A binder for this site on a cyanobacterial glycosyltransferase family 1 protein faces a mixed chemical problem. Exposed aromatic and aliphatic side chains lie beside charged ones, on a helix and neighbouring loops, so covering the nonpolar surface risks burying charges without partners. The binder is a 113-residue nanobody, numbered sequentially along its chain rather than by an antibody scheme. All structures and binding effects here are model predictions, and experiments might show otherwise.

Target sequence: MPYFLQPFPGDKERSIDLHSRISVSGSGWYRVMRQDAFDKLSSLEQHFKIACRGFVPKKQYLQELFSSKLCFSPFGYGEVCWRDFEAMMTGSLLLKPDMSHLDCYPNVFQPYQTYIPLSWDLSDLDEKVDYYLRHPDERETITRQAFQSMANYFQEQSFPQDSQPFLHRLKLV

Starting nanobody: DVQLVESGGGLVQPGGSLRLSCAASESISSSVYMAWYRQGPGEQRELVAVISLAGNTDYADSVKGRFTISRDNAKNMVYLLMSNLRPEDTAVYYCNRNGRGPWGQGTQVTVSS

Structure prediction before any mutation:
């Protein structure tokens, strides 16, 4: 587990306020949620340093996450997506629509302990972004817990079988 | 415990129009997503249209340009305006909130050539 053997990346020299590079492609519920999310991000760009427009290569994407204080992750093709785990492993605070309706395995999504739940209409996104940008100690407590939960999962649970495709997706530079 | 009651189905000729209605037993002002699904004979239920509180919509490819979803939060109503109906639109249509059960009885739409 080469990536997860690295120390917690709690560097406070993060120049990006919010990372959320999302695509509005696809169909159905998740496309509409991503469109709502994109509209909301556009309204926030006047106030915060946001990485949200366009596509970047994977290496640059991860470098940006290491430089981001927060990561907003709307639902993708399902409620859980690669962005969630990338945020946790890079030390960016994950803000994500409330996951309490899911019985996840592995369940690394614990509200206010490993991620910040948002209402599904994103009406609280502005407030929560502002709050966690202004409270770095509380932010780092949560990002440290999120990082540890990911590390524990790969050591304890189904590392050889369940985690192999996941680890290939989380290649960090 | 929200109940959803679908209505407005019926028998219609190809090329015809129908407007389906969905009445909710409780306020839908907090229901971020409202949707219509349909299920044909022997088929799985499929998403037809979805609308968010923000007004963004999406449609199944088979109905784009023919169907329009709308919602009236003040009246706790969701609508599906169906135009240029085809025999393959024959199905039981269901209203749904947030993509989750429970499902209502549905309303039958039959397009008969």
């Amino acid at each position: 587990m080469p990536y997860f053997l690295q120390p917690f990346p709690g560097d406070k020299e993060r120049s990006i306020d919010l990372h959320s590079r999302i695509s509005v492609s696809g169909s159905g519920w998740y496309r509409v949620m991503r469109q709502d999310a994109f509209d909301k991000l556009s309204s926030l760009e006047q106030h915060f340093k946001i990485a949200c427009r366009g596509f970047v290569p994977k290496k640059q994407y991860l470098q940006e996450l290491f430089s981001s204080k927060l990561c907003f992750s709307p639902f993708g093709y399902g409620e859980v997506c690669w962005r969630d785990f990338e945020a946790m492993m890079t030390g960016s605070l994950l803000l994500k629509p409330d996951m309490s309706h899911l019985d996840c395995y592995p369940n690394v999504f614990q509200p206010y302990q490993t991620y910040i739940p948002l209402s599904w209409d994103l009406s609280d996104l502005d407030e929560k972004v502002d709050y966690y940008l202004r409270h770095p100690d509380e932010r780092e407590t949560i990002t440290r817990q999120a990082f540890q939960s990911m590390a524990n999962y790969f050591q304890e649970q189904s590392f050889p079988q369940d985690s192999q495709p996941f680890l290939h997706r989380l290649k960090l530079v | 415990d929200v109940q959803l009651v679908e209505s407005g189905g019926g028998l219609v000729q190809p090329g015809g129009s129908l407007r389906l209605s969905c009445a909710a037993s409780e306020s839908i002002s907090s229901s971020v997503y409202m949707a219509w699904y349909r299920q044909g004979p022997g088929e799985q239920r499929e998403l037809v249209a979805v609308i968010s509180l923000a007004g963004n919509t999406d449609y199944a490819d088979s109905v784009k340009g023919r169907f329009t979803i709308s919602r009236d939060n003040a009246k706790n109503m969701v609508y599906l305006l169906m135009s240029n109906l085809r025999p393959e639109d024959t199905a039981v249509y269901y209203c749904n909130r947030n993509g989750r059960g429970p499902w209502g009885q549905g309303t039958q739409v039959t397009v008969s050539s």

Initially, binder Tyr33 in CDR1 rests against target Trp29, Val32 and Met33. In CDR2, Ser52 hydrogen-bonds to target Asp36, Asn56 to Asp36 and Asp39, and Asp58 forms a salt bridge with Arg31. Each round mutates the parent sequence, meaning the best design so far.

## Round 1

The p.Tyr33Trp/p.Ser52Pro/p.Gly99Phe variant is likely to bind far less avidly than the parent sequence. The nanobody docks differently, with Trp33 against target Trp82 and Phe85, and CDR3 Phe99 near target Phe154 and Phe159. Pro52 has no hydroxyl for target Asp36, which may help dislodge the original pose.

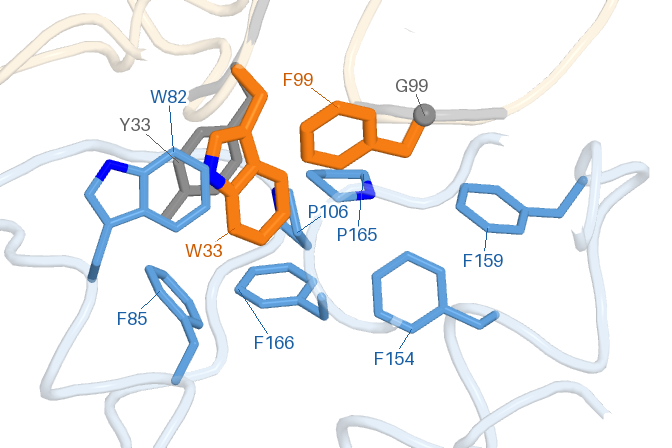
Mutations p.Tyr33Trp/p.Gly99Phe near target Trp82, Phe85 and Phe154, with the old binder overlaid on the new pose (old side chains gray, new orange, target blue). These views use one predicted model apiece and draw its polar contacts as dashes; the description keeps to bonds found in a majority of the models.

## Round 2

Predicted affinity after p.Ala35Phe/p.Ser52Lys/p.Leu53Lys stands far below that of the parent sequence. The model cannot place this variant reliably. Binder Ala35 and Leu53 had little or no contact, whereas Ser52 bonded to target Asp36. Lysine complements that acid in charge but may be too long.

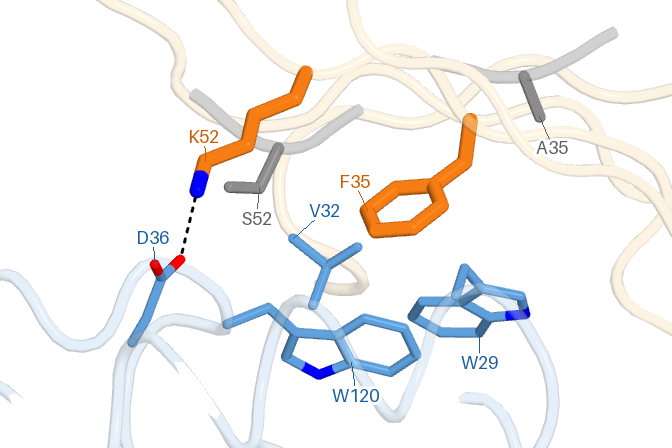
Mutations p.Ser52Lys/p.Ala35Phe with target Trp29, Val32, Asp36 and Trp120.

## Round 3

For p.Ser52Met/p.Asn96Gly/p.Arg97Trp, the model expects binding to fall sharply. No dependable pose emerges. Neither CDR3 residue had steady contact, so losing the serine bond to target Asp36 is a plausible cause, although an altered CDR3 shape could also contribute.

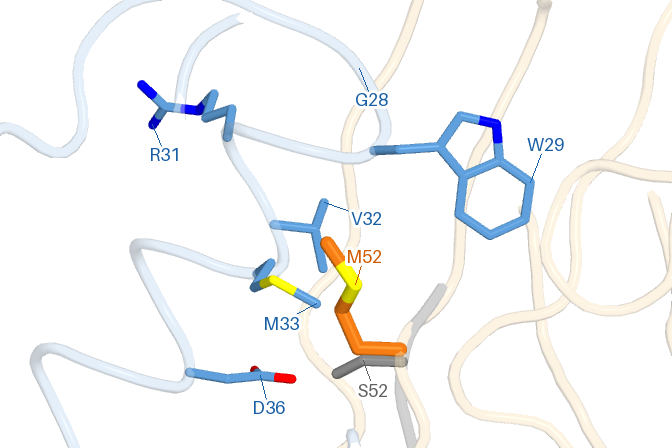
Mutation p.Ser52Met, overlaid on the earlier pose, near target Val32 and Asp36.

## Round 4

Comparison of p.Tyr33Ala/p.Asp58Gln/p.Asn98Lys with the parent sequence gives a much worse binding prediction. Docking is uncertain. Alanine removes the ring that covered target Trp29, Val32 and Met33, and glutamine cannot form the salt bridge to target Arg31. Binder Asn98 only grazed target Trp29.

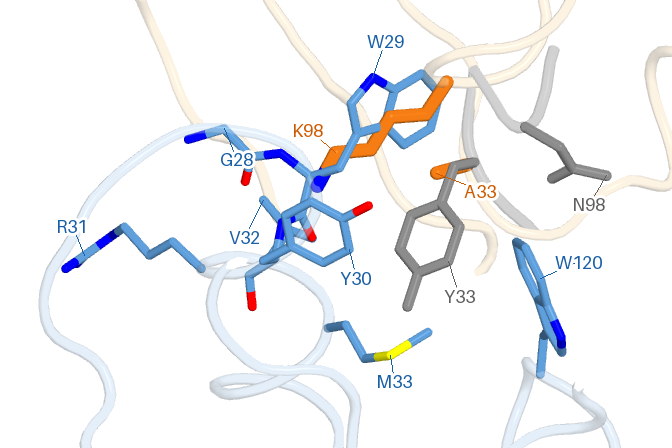
Mutations p.Tyr33Ala/p.Asn98Lys, overlaid on the earlier pose, near target Trp29, Val32 and Met33.

## Round 5

With p.Tyr33Arg/p.Val50Ile/p.Asp58Trp in place, the nanobody is predicted to bind much more weakly. Its position is again unresolved. Arg33 would bring charge to a nonpolar patch, while Ile50 and Trp58 may crowd the surface around target Gly28.

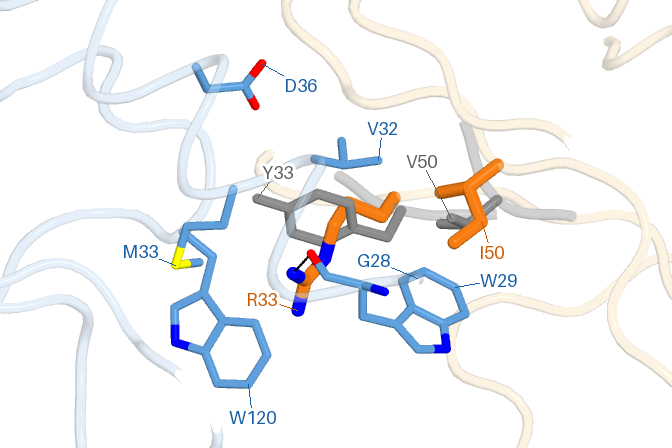
Mutations p.Tyr33Arg/p.Val50Ile with target Gly28, Trp29, Val32 and Met33.

## Round 6

Against the target, p.Ser31Asn/p.Met34Ala/p.Gly99Leu makes for a better predicted binder. CDR3 Leu99 reaches target Trp29, Met33 and Trp120, where glycine had no steady contact, and binder Val50 gains target Val32. The CDR1 positions 31 and 34 stay off the interface, suggesting that added nonpolar coverage explains the gain. This variant becomes the parent sequence.

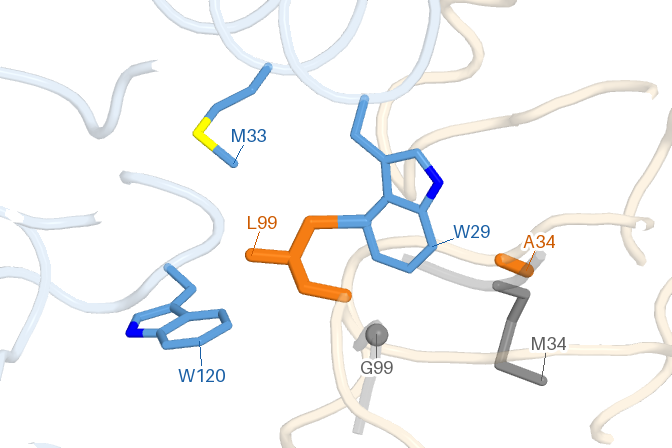
Mutations p.Gly99Leu/p.Met34Ala with target Trp29, Met33 and Trp120.

## Round 7

The p.Asp58Asn/p.Asn96Phe/p.Leu99Lys variant is predicted to bind more avidly than the parent sequence. Asn58 gives up the salt bridge to target Arg31 but keeps its hydrogen bond to the Gly28 backbone. Phe96 lies against target Trp29, which asparagine only brushed. Lys99 still covers target Trp29 and Met33, presumably with its hydrocarbon stem, while binder Asn98 takes over contact with Trp120. All three mutations are carried forward.

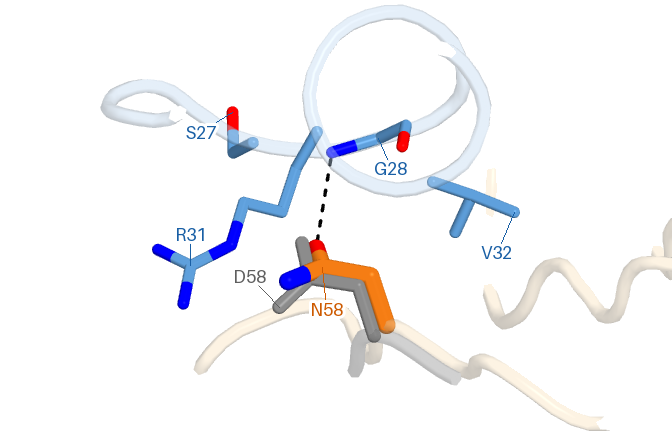
Mutation p.Asp58Asn with target Ser27, Gly28, Arg31 and Val32.

## Round 8

Computed affinity after p.Ile28Ser/p.Ala34Met/p.Arg100His stands above that of the parent sequence. Arg100 in CDR3 merely touched target His101, whereas His100 hydrogen-bonds to both His101 and Glu79. Its compact ring, able to donate and accept hydrogen bonds, probably suits this pair. Binder Ser28 makes no steady contact, and the restored Met34 hardly any. This variant is the new parent sequence.

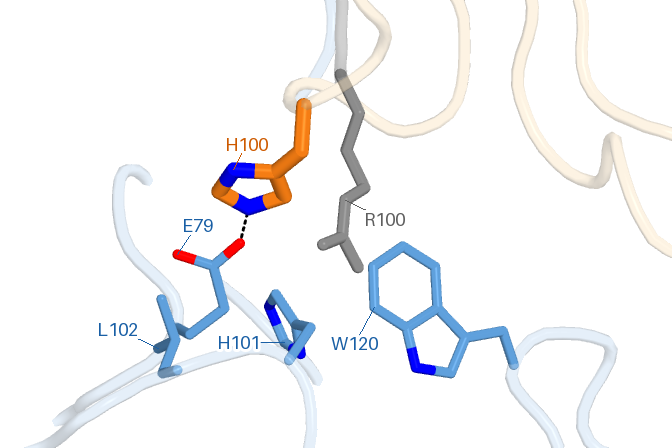
Mutation p.Arg100His with target Glu79, His101, Leu102 and Trp120.

## Round 9

For p.Ser52Asp/p.Arg97Ser/p.Lys99Arg, the model expects a steep fall in binding. It finds no reliable pose. Asp52 would put a negative charge beside target Asp36. Arginine may also fit poorly in place of Lys99, which in the parent sequence hydrogen-bonds to the target Tyr77 backbone. Binder Arg97 had only marginal contact.

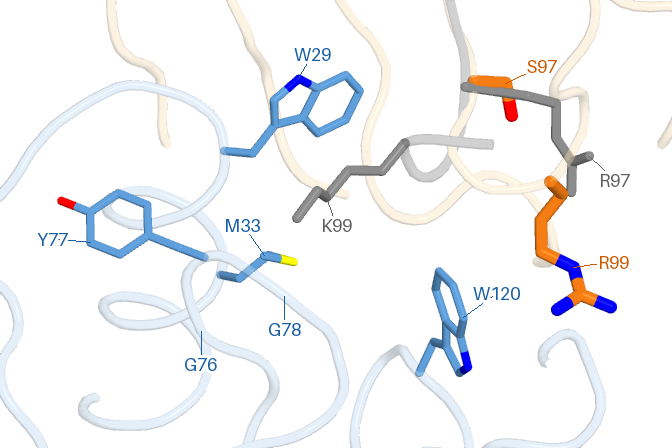
Mutations p.Lys99Arg/p.Arg97Ser, overlaid on the earlier pose, near target Trp29, Met33 and Tyr77.

## Round 10

Set against the parent sequence, p.Asn58Asp/p.Phe96Asn/p.Lys99Gly is predicted to bind far worse. These reversions restore the salt bridge to target Arg31, but Asn96 and Gly99 only skim target Trp29, and binder His100 loses its bond to His101. The ion pair apparently cannot compensate for the lost CDR3 contacts.

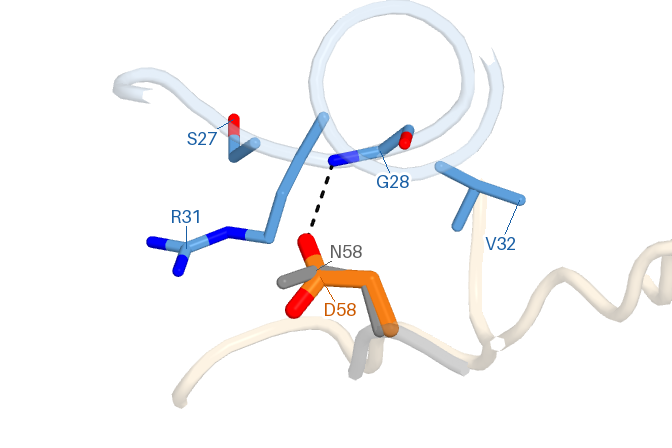
Mutation p.Asn58Asp with target Ser27, Gly28, Arg31 and Val32.

## Round 11

With p.Tyr33Ile/p.Val50Thr/p.Lys99Glu, the expected binding is much weaker. No convincing complex forms in the model. All three positions bordered target Trp29, and Tyr33 had also come to touch Trp120 and bond to Asp36. Isoleucine lacks the ring, threonine adds polarity, and glutamate cannot donate lysine's hydrogen bond.

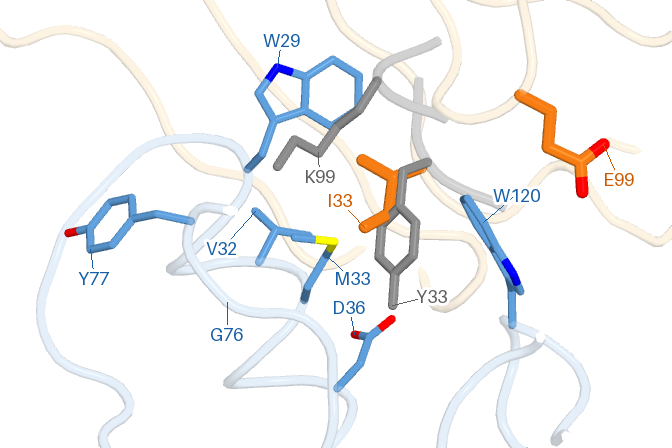
Mutations p.Tyr33Ile/p.Lys99Glu, overlaid on the earlier pose, near target Trp29, Asp36 and Tyr77.

## Round 12

In the model, p.Tyr33Phe/p.Leu53Met/p.Thr57Ile leaves binding about unchanged. Phe33 keeps the contacts with target Trp29, Val32, Met33 and Trp120 but loses the bond to Asp36, suggesting that the ring matters more than the hydroxyl. Binder His100 also loses its bond to His101, and CDR2 positions 53 and 57 remain peripheral. The parent sequence is retained.

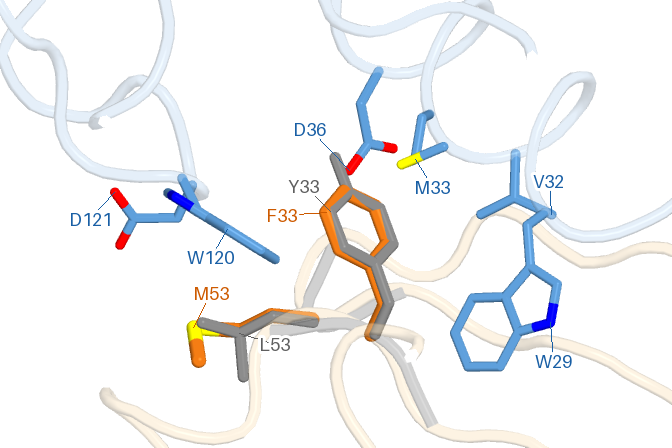
Mutations p.Tyr33Phe/p.Leu53Met with target Trp29, Asp36, Trp120 and Asp121.

## Round 13

The p.Ile51Arg/p.Asn58Lys/p.His100Tyr variant is expected to bind far less avidly than the parent sequence. Lys58 loses the bond to target Gly28 and may be repelled by Arg31. Tyr100 keeps neither of histidine's hydrogen bonds, CDR2 Arg51 makes no steady contact, and binder Lys99 leaves target Met33.

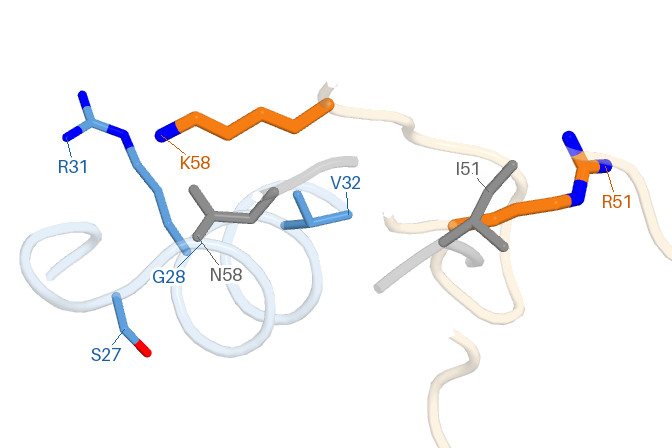
Mutations p.Asn58Lys/p.Ile51Arg with target Ser27, Gly28, Arg31 and Val32.

## Round 14

Modelled affinity after p.Tyr33Trp/p.Ser52Thr/p.Thr57Ser lies far below that of the parent sequence. The pose is uncertain, although each mutation is chemically conservative. Binder Tyr33 and Ser52 both bonded to target Asp36, and a larger ring or an extra methyl group may not fit there. Thr57 was peripheral.

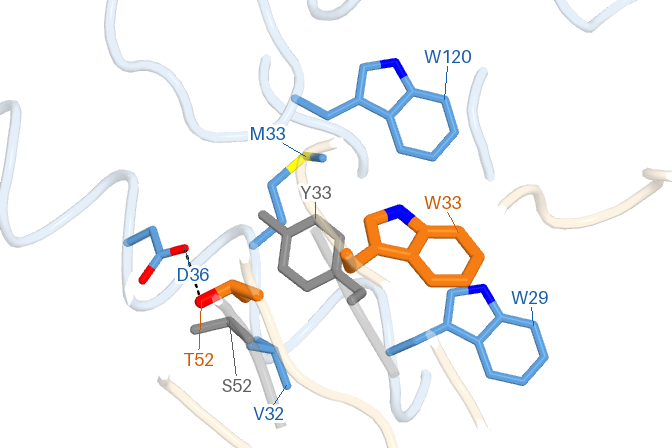
Mutations p.Tyr33Trp/p.Ser52Thr with target Trp29, Val32, Met33 and Asp36.

## Round 15

For p.Asn58Ala/p.Lys99Gly/p.Gly101Ala, the model expects binding to fall. Ala58 still touches target Gly28 and Arg31 but forms no hydrogen bond, Gly99 gives up most of lysine's contacts, and Ala101 stays clear of the target. The bonds from binder Tyr33 to Asp36 and His100 to Glu79 also disappear, suggesting a looser interface overall.

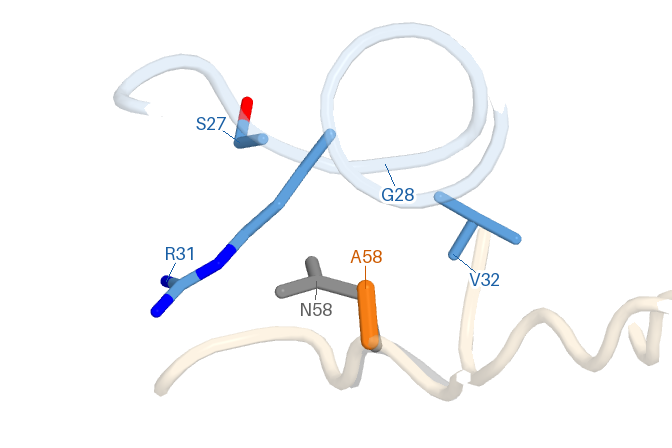
Mutation p.Asn58Ala with target Ser27, Gly28, Arg31 and Val32.

## Round 16

Relative to the parent sequence, p.Asn56Asp/p.Phe96Arg/p.His100Arg gives a worse binding prediction. Asp56 replaces hydrogen bonds to target Asp36 and Asp39 with a like charge close to both, and Arg96 scarcely reaches target Trp29. Arg100 gains a salt bridge to target Glu79, apparently too little to offset these changes.

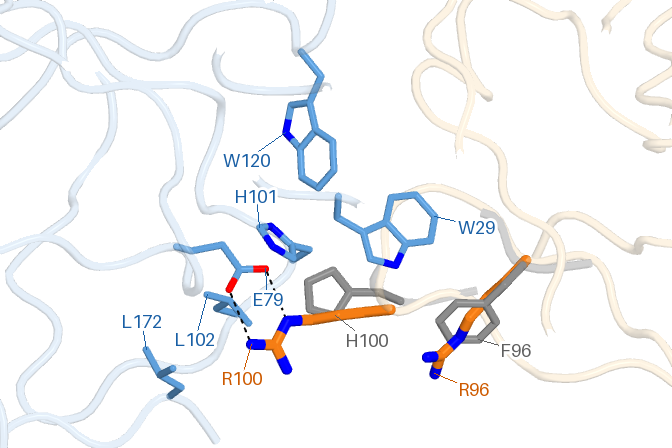
Mutations p.His100Arg/p.Phe96Arg with target Trp29, Glu79, His101 and Leu102.

## Final design and site preferences

The round 8 design is the best overall, with a confidently modelled interface and much stronger predicted binding than the starting nanobody. Its net changes are p.Ile28Ser/p.Ser31Asn/p.Asp58Asn/p.Asn96Phe/p.Gly99Lys/p.Arg100His.

Final sequence: DVQLVESGGGLVQPGGSLRLSCAASESSSSNVYMAWYRQGPGEQRELVAVISLAGNTNYADSVKGRFTISRDNAKNMVYLLMSNLRPEDTAVYYCFRNKHGPWGQGTQVTVSS

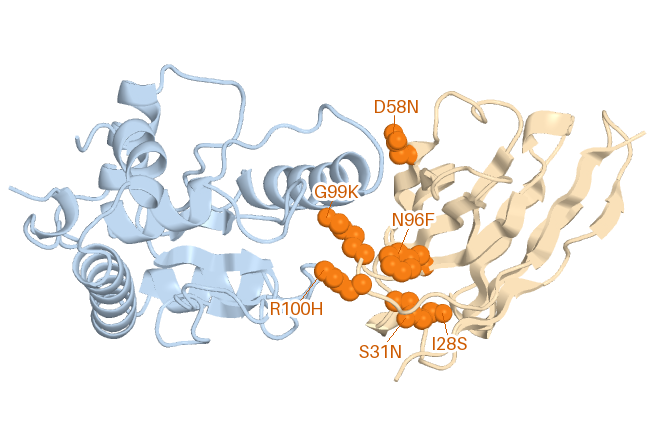
The final complex, with the target pale blue, the binder pale orange and side chains that differ from the start as orange spheres.

Because every round combines three mutations, preferences at single positions are inferences. The predictions chiefly favor enclosing target Trp29 and its nonpolar neighbours. That calls for tyrosine or phenylalanine at binder position 33, valine at 50, phenylalanine at 96, and a hydrocarbon stem at 99, ideally that of lysine, whose tip can bond to the target Tyr77 backbone. Binder Ala35 and the framework residues Tyr37 and Leu47 complete the enclosure, while Val32 and Asn98 meet target Trp120.

Around this core, the predictions favor compact, neutral hydrogen-bonding residues: Ser52 for target Asp36, Asn56 for Asp36 and Asp39, Asn58 for the Gly28 backbone, and His100 for Glu79 and His101. They argue against replacing Ser52, whose every substitution accompanies a large predicted loss, and against tryptophan or non-aromatic residues at 33. Also best avoided are acids facing target Asp36 and Asp39, bulky residues at 58, and salt bridges gained at the expense of covering Trp29.